A methionine, with its flexible, sulfur-bearing side chain, sits on a helix of our target, close to an isoleucine, a histidine and two acidic residues. The target is the Rho-binding antiterminator from Flammeovirga.

Here is its sequence: MSENKNYKPIACATYDQYEIWAMHGTLLHFQLKNREIEAKIKTLIVEEKVEYAVLDNTEKVRLDEIVEVKEVKI

And here is our starting nanobody: QVQLQESGGGLVQAGGSLRLSCAASGSTVSEAIMTWYRQAPGKQREWVATMTRSGRTYYASSVEGRFTLSRDNAKNTVYLQMNSLKPEDTAVYYCNLFRRGVNYWGQGTQVTVSS

Modelled complex:
């Protein structure tokens, strides 16, 4: 069950950046409050007005829970 | 099955214009991220322009102000209007459709800009 009553949509430019990263299959490092994830964004979805990144590790992450994202470069 | 058909390439003099088209079938362009890339001989493929699902457009710095990406949903087609063309714009231009985690590619169209 989603905790989405307090979701605040992220900036449109940031949403676009996430879509572009998904399109390119960019490997990303996500900083959340209590954990870190290294993954590619498979796609973005909206459920009940909450924006999520669906990751290639099958995890679904709310965009407003992401503290920082960086490209993982070789 | 998703197919992309590119057209509009050709030979043009520097300072001239071309409009490239990418007609899609099997997927809807307004529900996808539509991107143009280009690749010149001996160079890596270069990103040119992207239209997100919302219709916002983004351009590589080398083409901003000269190229315009647009979408005609009734024809399920995206266009790349290329103005003030330079010899360094010479490349094969590729259309890409990204939807639901999958990239689909066109076969490319040659653009040649002579001085």
């Amino acid at each position: 069950m989603s905790e989405n009553k307090n979701y605040k949509p992220i900036a449109c430019a940031t949403y676009d950046q996430y879509e572009i990263w998904a399109m390119h299959g960019t490997l990303l490092h996500f900083q959340l409050k209590n954990r870190e994830i290294e993954a590619k964004i498979k796609t973005l979805i909206v459920e009940e007005k909450v924006e999520y990144a669906v990751l290639d590790n099958t995890e679904k992450v709310r965009l407003d829970e992401i503290v920082e994202v960086k490209e993982v470069k070789i | 099955q998703v197919q992309l058909q590119e057209s509009g390439g050709g030979l043009v003099q520097a300072g001239g214009s071309l409009r490239l088209s990418c007609a899609a079938s099997g997927s809807t362009v307004s529900e996808a991220i539509m991107t143009w890339y280009r690749q010149a001989p001996g160079k890596q493929r270069e990103w040119v322009a992207t239209m997100t699902r919302s219709g916002r457009t983004y351009y590589a710095s080398s083409v901003e102000g000269r190229f315009t990406l647009s979408r005609d949903n009734a024809k399920n087609t995206v266009y790349l209007q290329m103005n003030s063309l330079k010899p360094e714009d010479t490349a094969v231009y590729y259309c890409n459709l990204f939807r639901r985690g999958v990239n689909y590619w066109g076969q490319g169209t040659q653009v040649t800009v002579s001085s």

We number each chain sequentially, without an antibody scheme. Every structure is a computed model of the two proteins together, and every binding outcome is a prediction drawn from such models.

We begin in CDR1 with I33R, which is disfavored by the calculation. Neither the start nor this variant docks convincingly, so contacts cannot tell us why. The start remains the current lead.

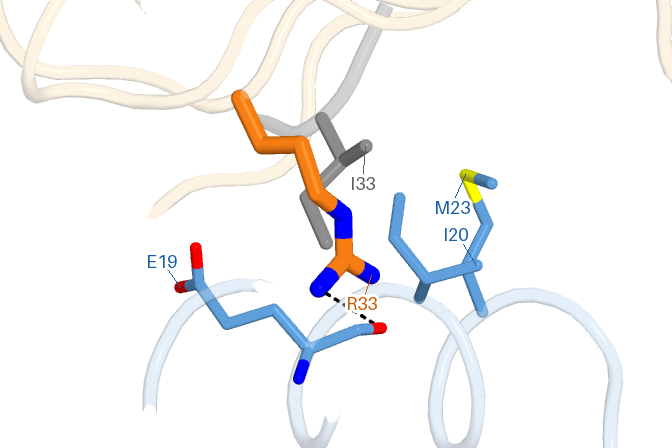
I33R is shown near target E19, I20 and M23, with the old side chain gray, the new one orange and the target residues blue. Throughout, dashed lines are the polar contacts of just the one model drawn; the text follows the consensus of the predictions, so the two can differ.

With I33L, predicted affinity increases, and this becomes the current lead. A credible complex now appears, with the leucine resting against target E19, I20 and M23. Leucine branches farther from the backbone than isoleucine, which may suit the helix surface.

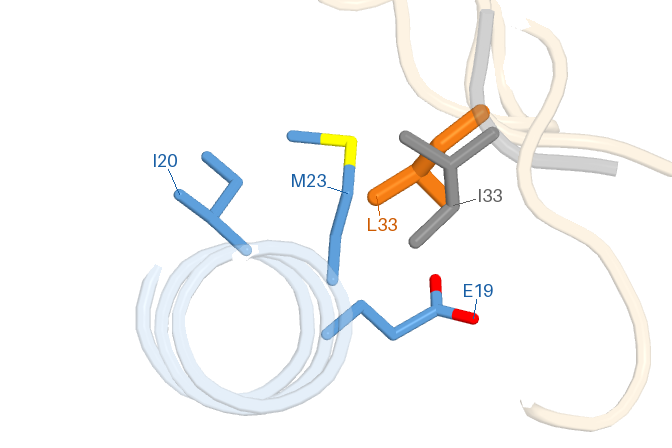
I33L is shown beside target E19, I20 and M23.

Next, T35W/N103V makes predicted binding much weaker. In the current lead, T35 lies against target M23, while N103 in CDR3 hydrogen-bonds to that methionine's backbone. The variant has no reliable placement. Tryptophan may crowd the site, and valine's side chain cannot hydrogen-bond, but we cannot separate these effects.

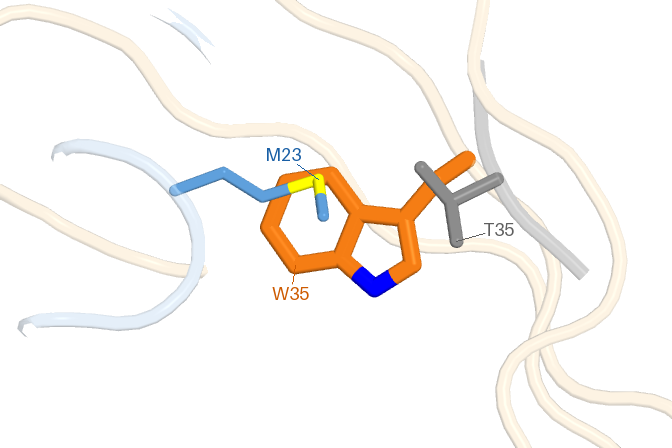
T35W is shown with target M23.

S54Y/Y58F, in CDR2, is strongly disfavored by the calculation. Binder S54 only grazes target D16, whereas Y58 hydrogen-bonds to D16 and leans on it and I20. After the edits, no dependable complex emerges. The lost hydroxyl at 58 or the added bulk at 54 could be responsible.

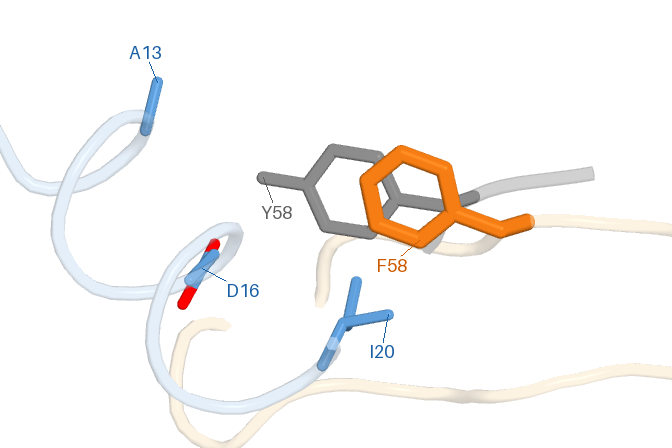
Y58F is shown with target A13, D16 and I20.

T52V gives stronger predicted binding and joins I33L in the current lead. Threonine and valine both sit against target D16, so the contacts leave the gain unexplained. Perhaps a methyl group is easier to bury here than a hydroxyl.

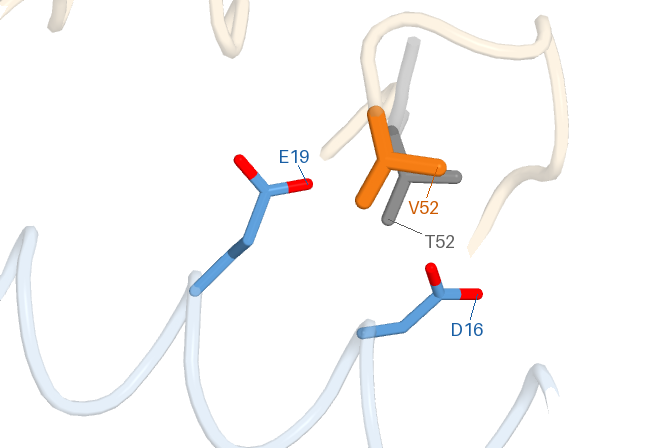
T52V is shown near target D16 and E19.

With R56Y, predicted affinity decreases. The binder's arginine forms a salt bridge with target D16, while tyrosine finds no lasting contact. A neutral ring seems a poor partner for this carboxylate.

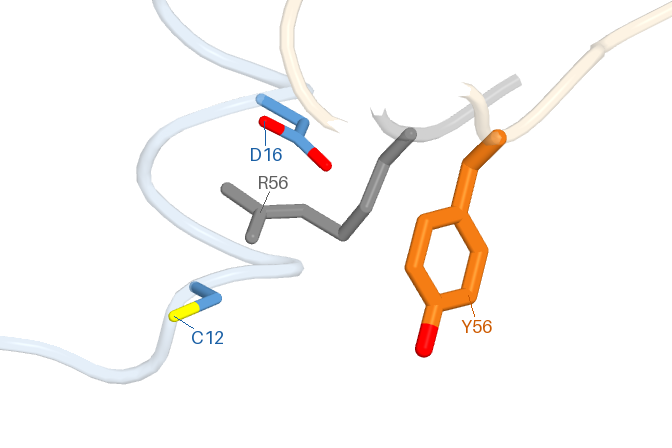
R56Y is shown beside target C12 and D16.

The pair R53P/R56Y is also disfavored by the calculation. Binder R53 hydrogen-bonds to target Y15 and forms a salt bridge with E19, and proline keeps neither interaction. The tyrosine at 56 merely brushes target D16. Since R56Y is unfavorable alone, the proline's share is uncertain.

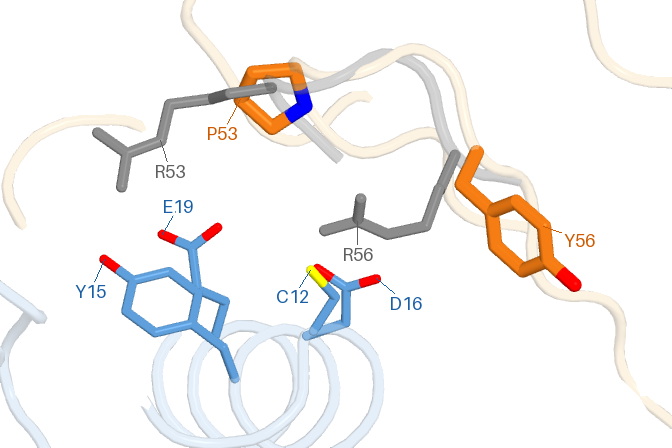
R53P/R56Y is shown with target C12, Y15, D16 and E19.

L33I restores the original residue, and predicted binding is weaker. Isoleucine still meets target E19 and M23 but no longer reaches I20, and binder Y37 stops packing against target H24. The two side chains are isomers, so shape is the likely explanation. Leucine stays.

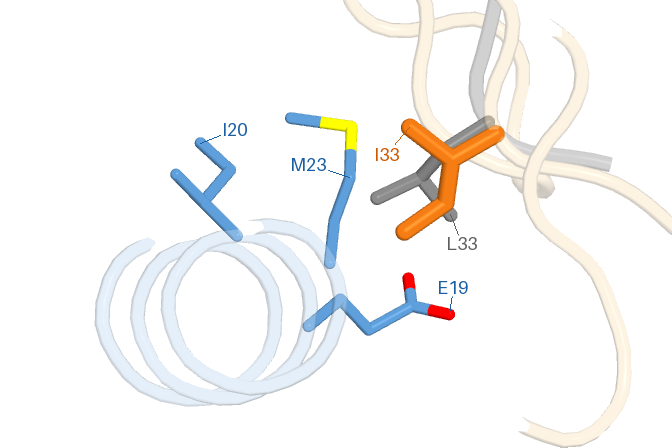
L33I is shown against target E19, I20 and M23.

In CDR3, F98L/R100D sharply decreases predicted affinity. Binder F98 covers target A22 and M23, while R100 just skims target T43. The variant cannot be placed with confidence. Losing the ring may matter, though the charge reversal could contribute too.

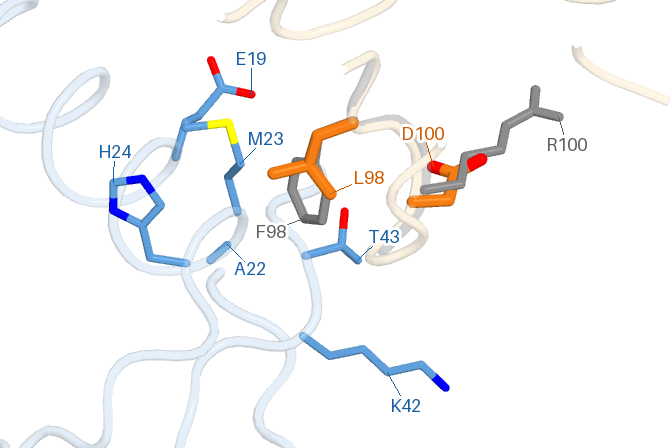
F98L/R100D is laid onto the earlier design's pose, with target E19, A22, M23, H24, K42 and T43.

For Y58W/F98W, predicted binding is far weaker. The current lead holds Y58 against target D16, with a hydrogen bond, and F98 against target A22 and M23. With tryptophans, no clear binding mode remains. One or both of the larger rings may not fit.

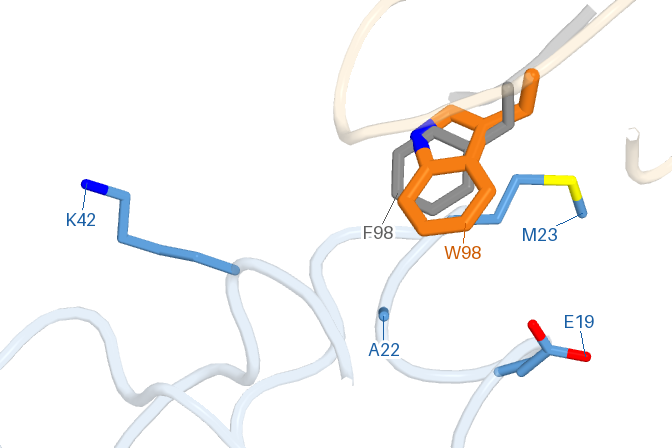
F98W is shown near target E19, A22, M23 and K42.

T35A/N103H is strongly favored by the calculation, and both edits enter the current lead. Alanine draws back to a glancing contact with target M23, while histidine keeps the hydrogen bond to its backbone and also packs against it. Elsewhere, binder V52 gains contact with target E19, and binder R53 hydrogen-bonds to the backbone of target L44. Meanwhile, binder L33 leaves target I20, and binder Y37 loses its hydrogen bond and packing with target H24. The nanobody seems to resettle around the methionine, although neither edit can take the credit alone.

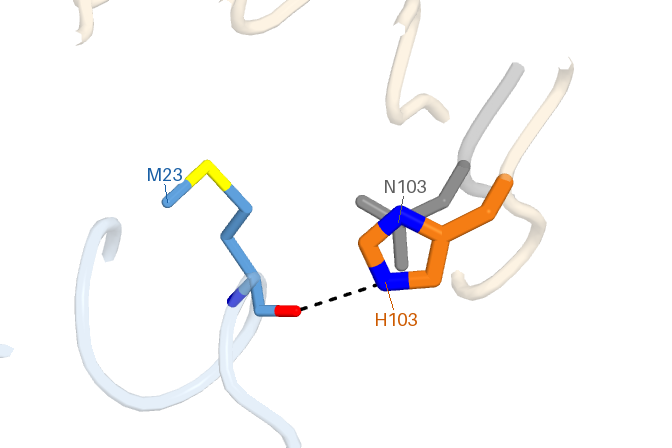
N103H is shown with target M23.

With R53F/R56L, predicted affinity decreases steeply. Binder R53 pairs with target E19 and bonds to the L44 backbone, while binder R56 pairs with target D16 and lies along C12. Hydrophobic replacements cannot supply those polar interactions, which plausibly explains why the variant finds no convincing fit.

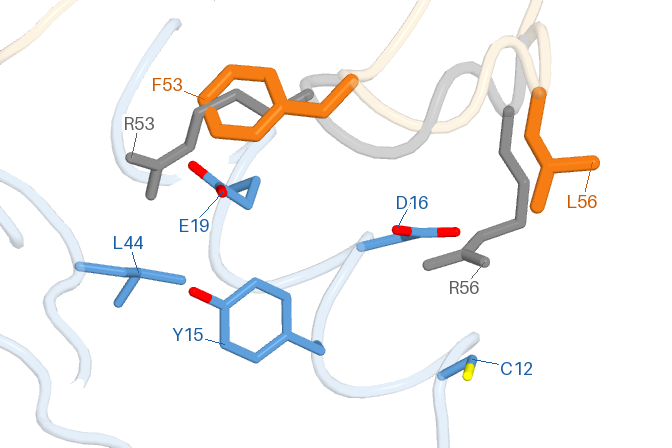
R53F/R56L is shown with target C12, Y15, D16, E19 and L44.

The calculation heavily disfavors F98N/H103M. Both original rings press on target M23, with F98 also covering A22 and H103 bonding to the M23 backbone. Without them the docking becomes uncertain, perhaps because a small amide and a flexible chain cannot enclose the methionine in the same way.

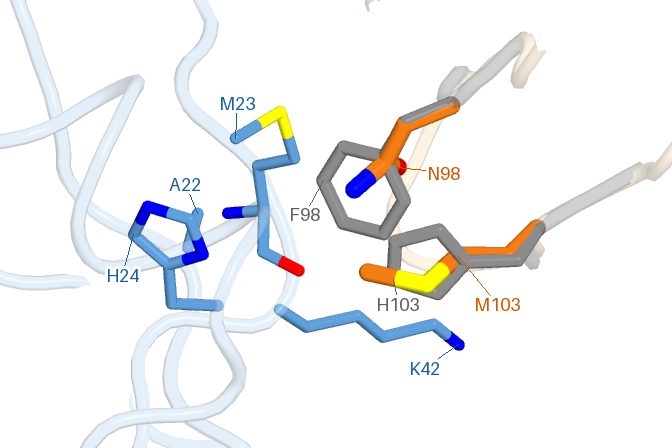
F98N/H103M is laid onto the earlier design's pose, with target A22, M23, H24 and K42.

L33E/R56N leaves predicted binding about the same, so the current lead stands. Glutamate preserves leucine's packing against target E19 and M23, despite bringing a like charge near E19. Asparagine replaces the salt bridge to target D16 with a hydrogen bond and loses the arginine's packing. Binder R53 adds a backbone hydrogen bond and packing with target E19, which may offset those costs.

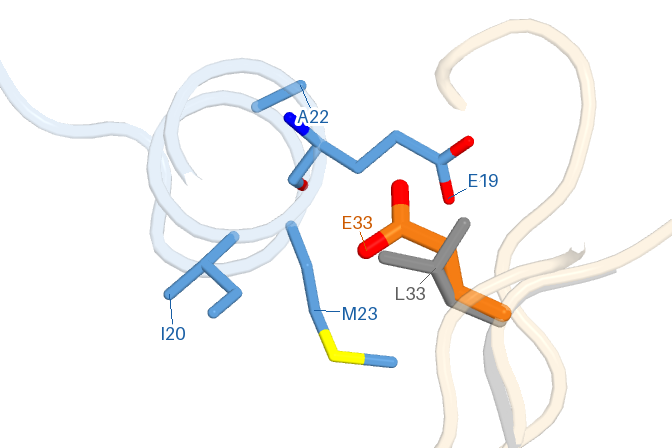
L33E is shown near target E19, I20, A22 and M23.

With F98Y/R100S, predicted affinity increases, and we carry both edits forward. Tyrosine keeps the ring against target A22 and M23 and adds hydrogen bonds to the backbone of target A22 and K42. Serine, like the arginine before it, hardly meets target K42 and T43. The contacts suggest a role for the tyrosine hydroxyl, but this trial does not isolate it.

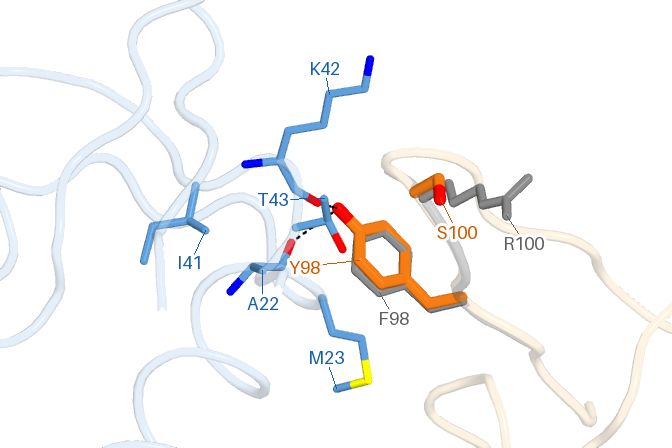
F98Y/R100S is shown with target A22, M23, I41, K42 and T43.

A35L makes predicted binding much weaker. Alanine only lightly contacts target M23, yet with leucine the model no longer settles on a complex. Together with the earlier tryptophan variant, this suggests there is little room at binder position 35.

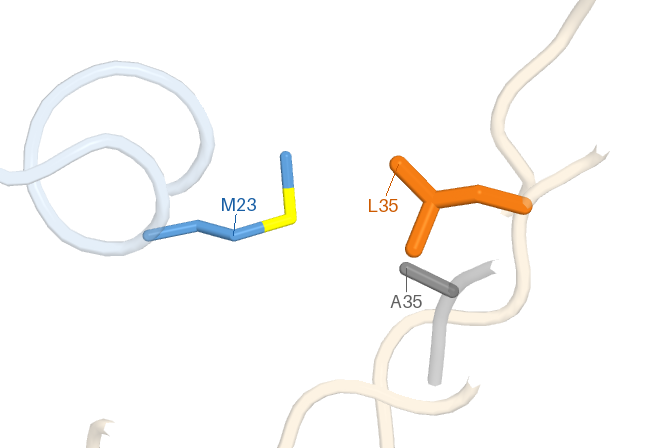
A35L is shown beside target M23.

The best design overall therefore carries I33L/T35A/T52V/F98Y/R100S/N103H. Its modeled interface is confident, and its predicted binding is far stronger than that of the start.

Here is its sequence: QVQLQESGGGLVQAGGSLRLSCAASGSTVSEALMAWYRQAPGKQREWVATMVRSGRTYYASSVEGRFTLSRDNAKNTVYLQMNSLKPEDTAVYYCNLYRSGVHYWGQGTQVTVSS

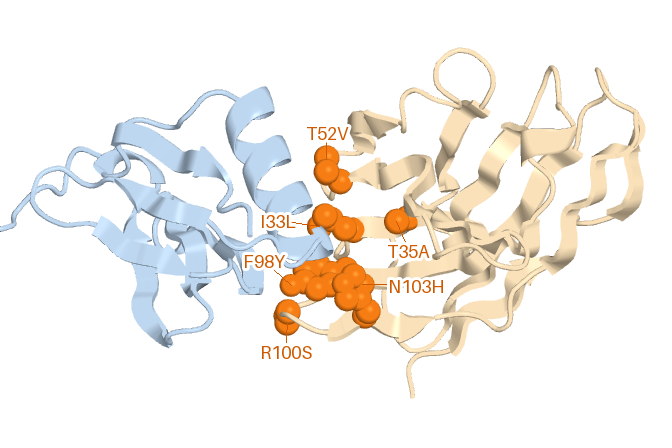
The whole final complex is shown with the target pale blue, the binder pale orange and the side chains that differ from the start as orange spheres.

So what does this target want from a binder? Around target M23, the predictions favor a closely fitted enclosure: leucine at binder position 33, a small residue at 35, and tyrosine at 98 and histidine at 103, whose rings combine packing with hydrogen bonds to the target backbone. Binder T50 also rests on M23, and framework W47 on target H24, though neither is varied here.

Along the acidic part of the helix, the predictions favor arginines at binder positions 53 and 56, facing target E19 and D16 respectively. They also favor a compact valine at 52 and a tyrosine at 58 that can hydrogen-bond to D16. Asparagine at 56 is tolerated, at least alongside L33E.

The choices to avoid, according to these predictions, are bulk at 35, isoleucine or arginine at 33, and aromatic or hydrophobic replacements for the CDR2 arginines. With less certainty, because the evidence comes from paired edits, they also argue against removing the rings at 98 and 103 or enlarging those at 58 and 98 to tryptophan.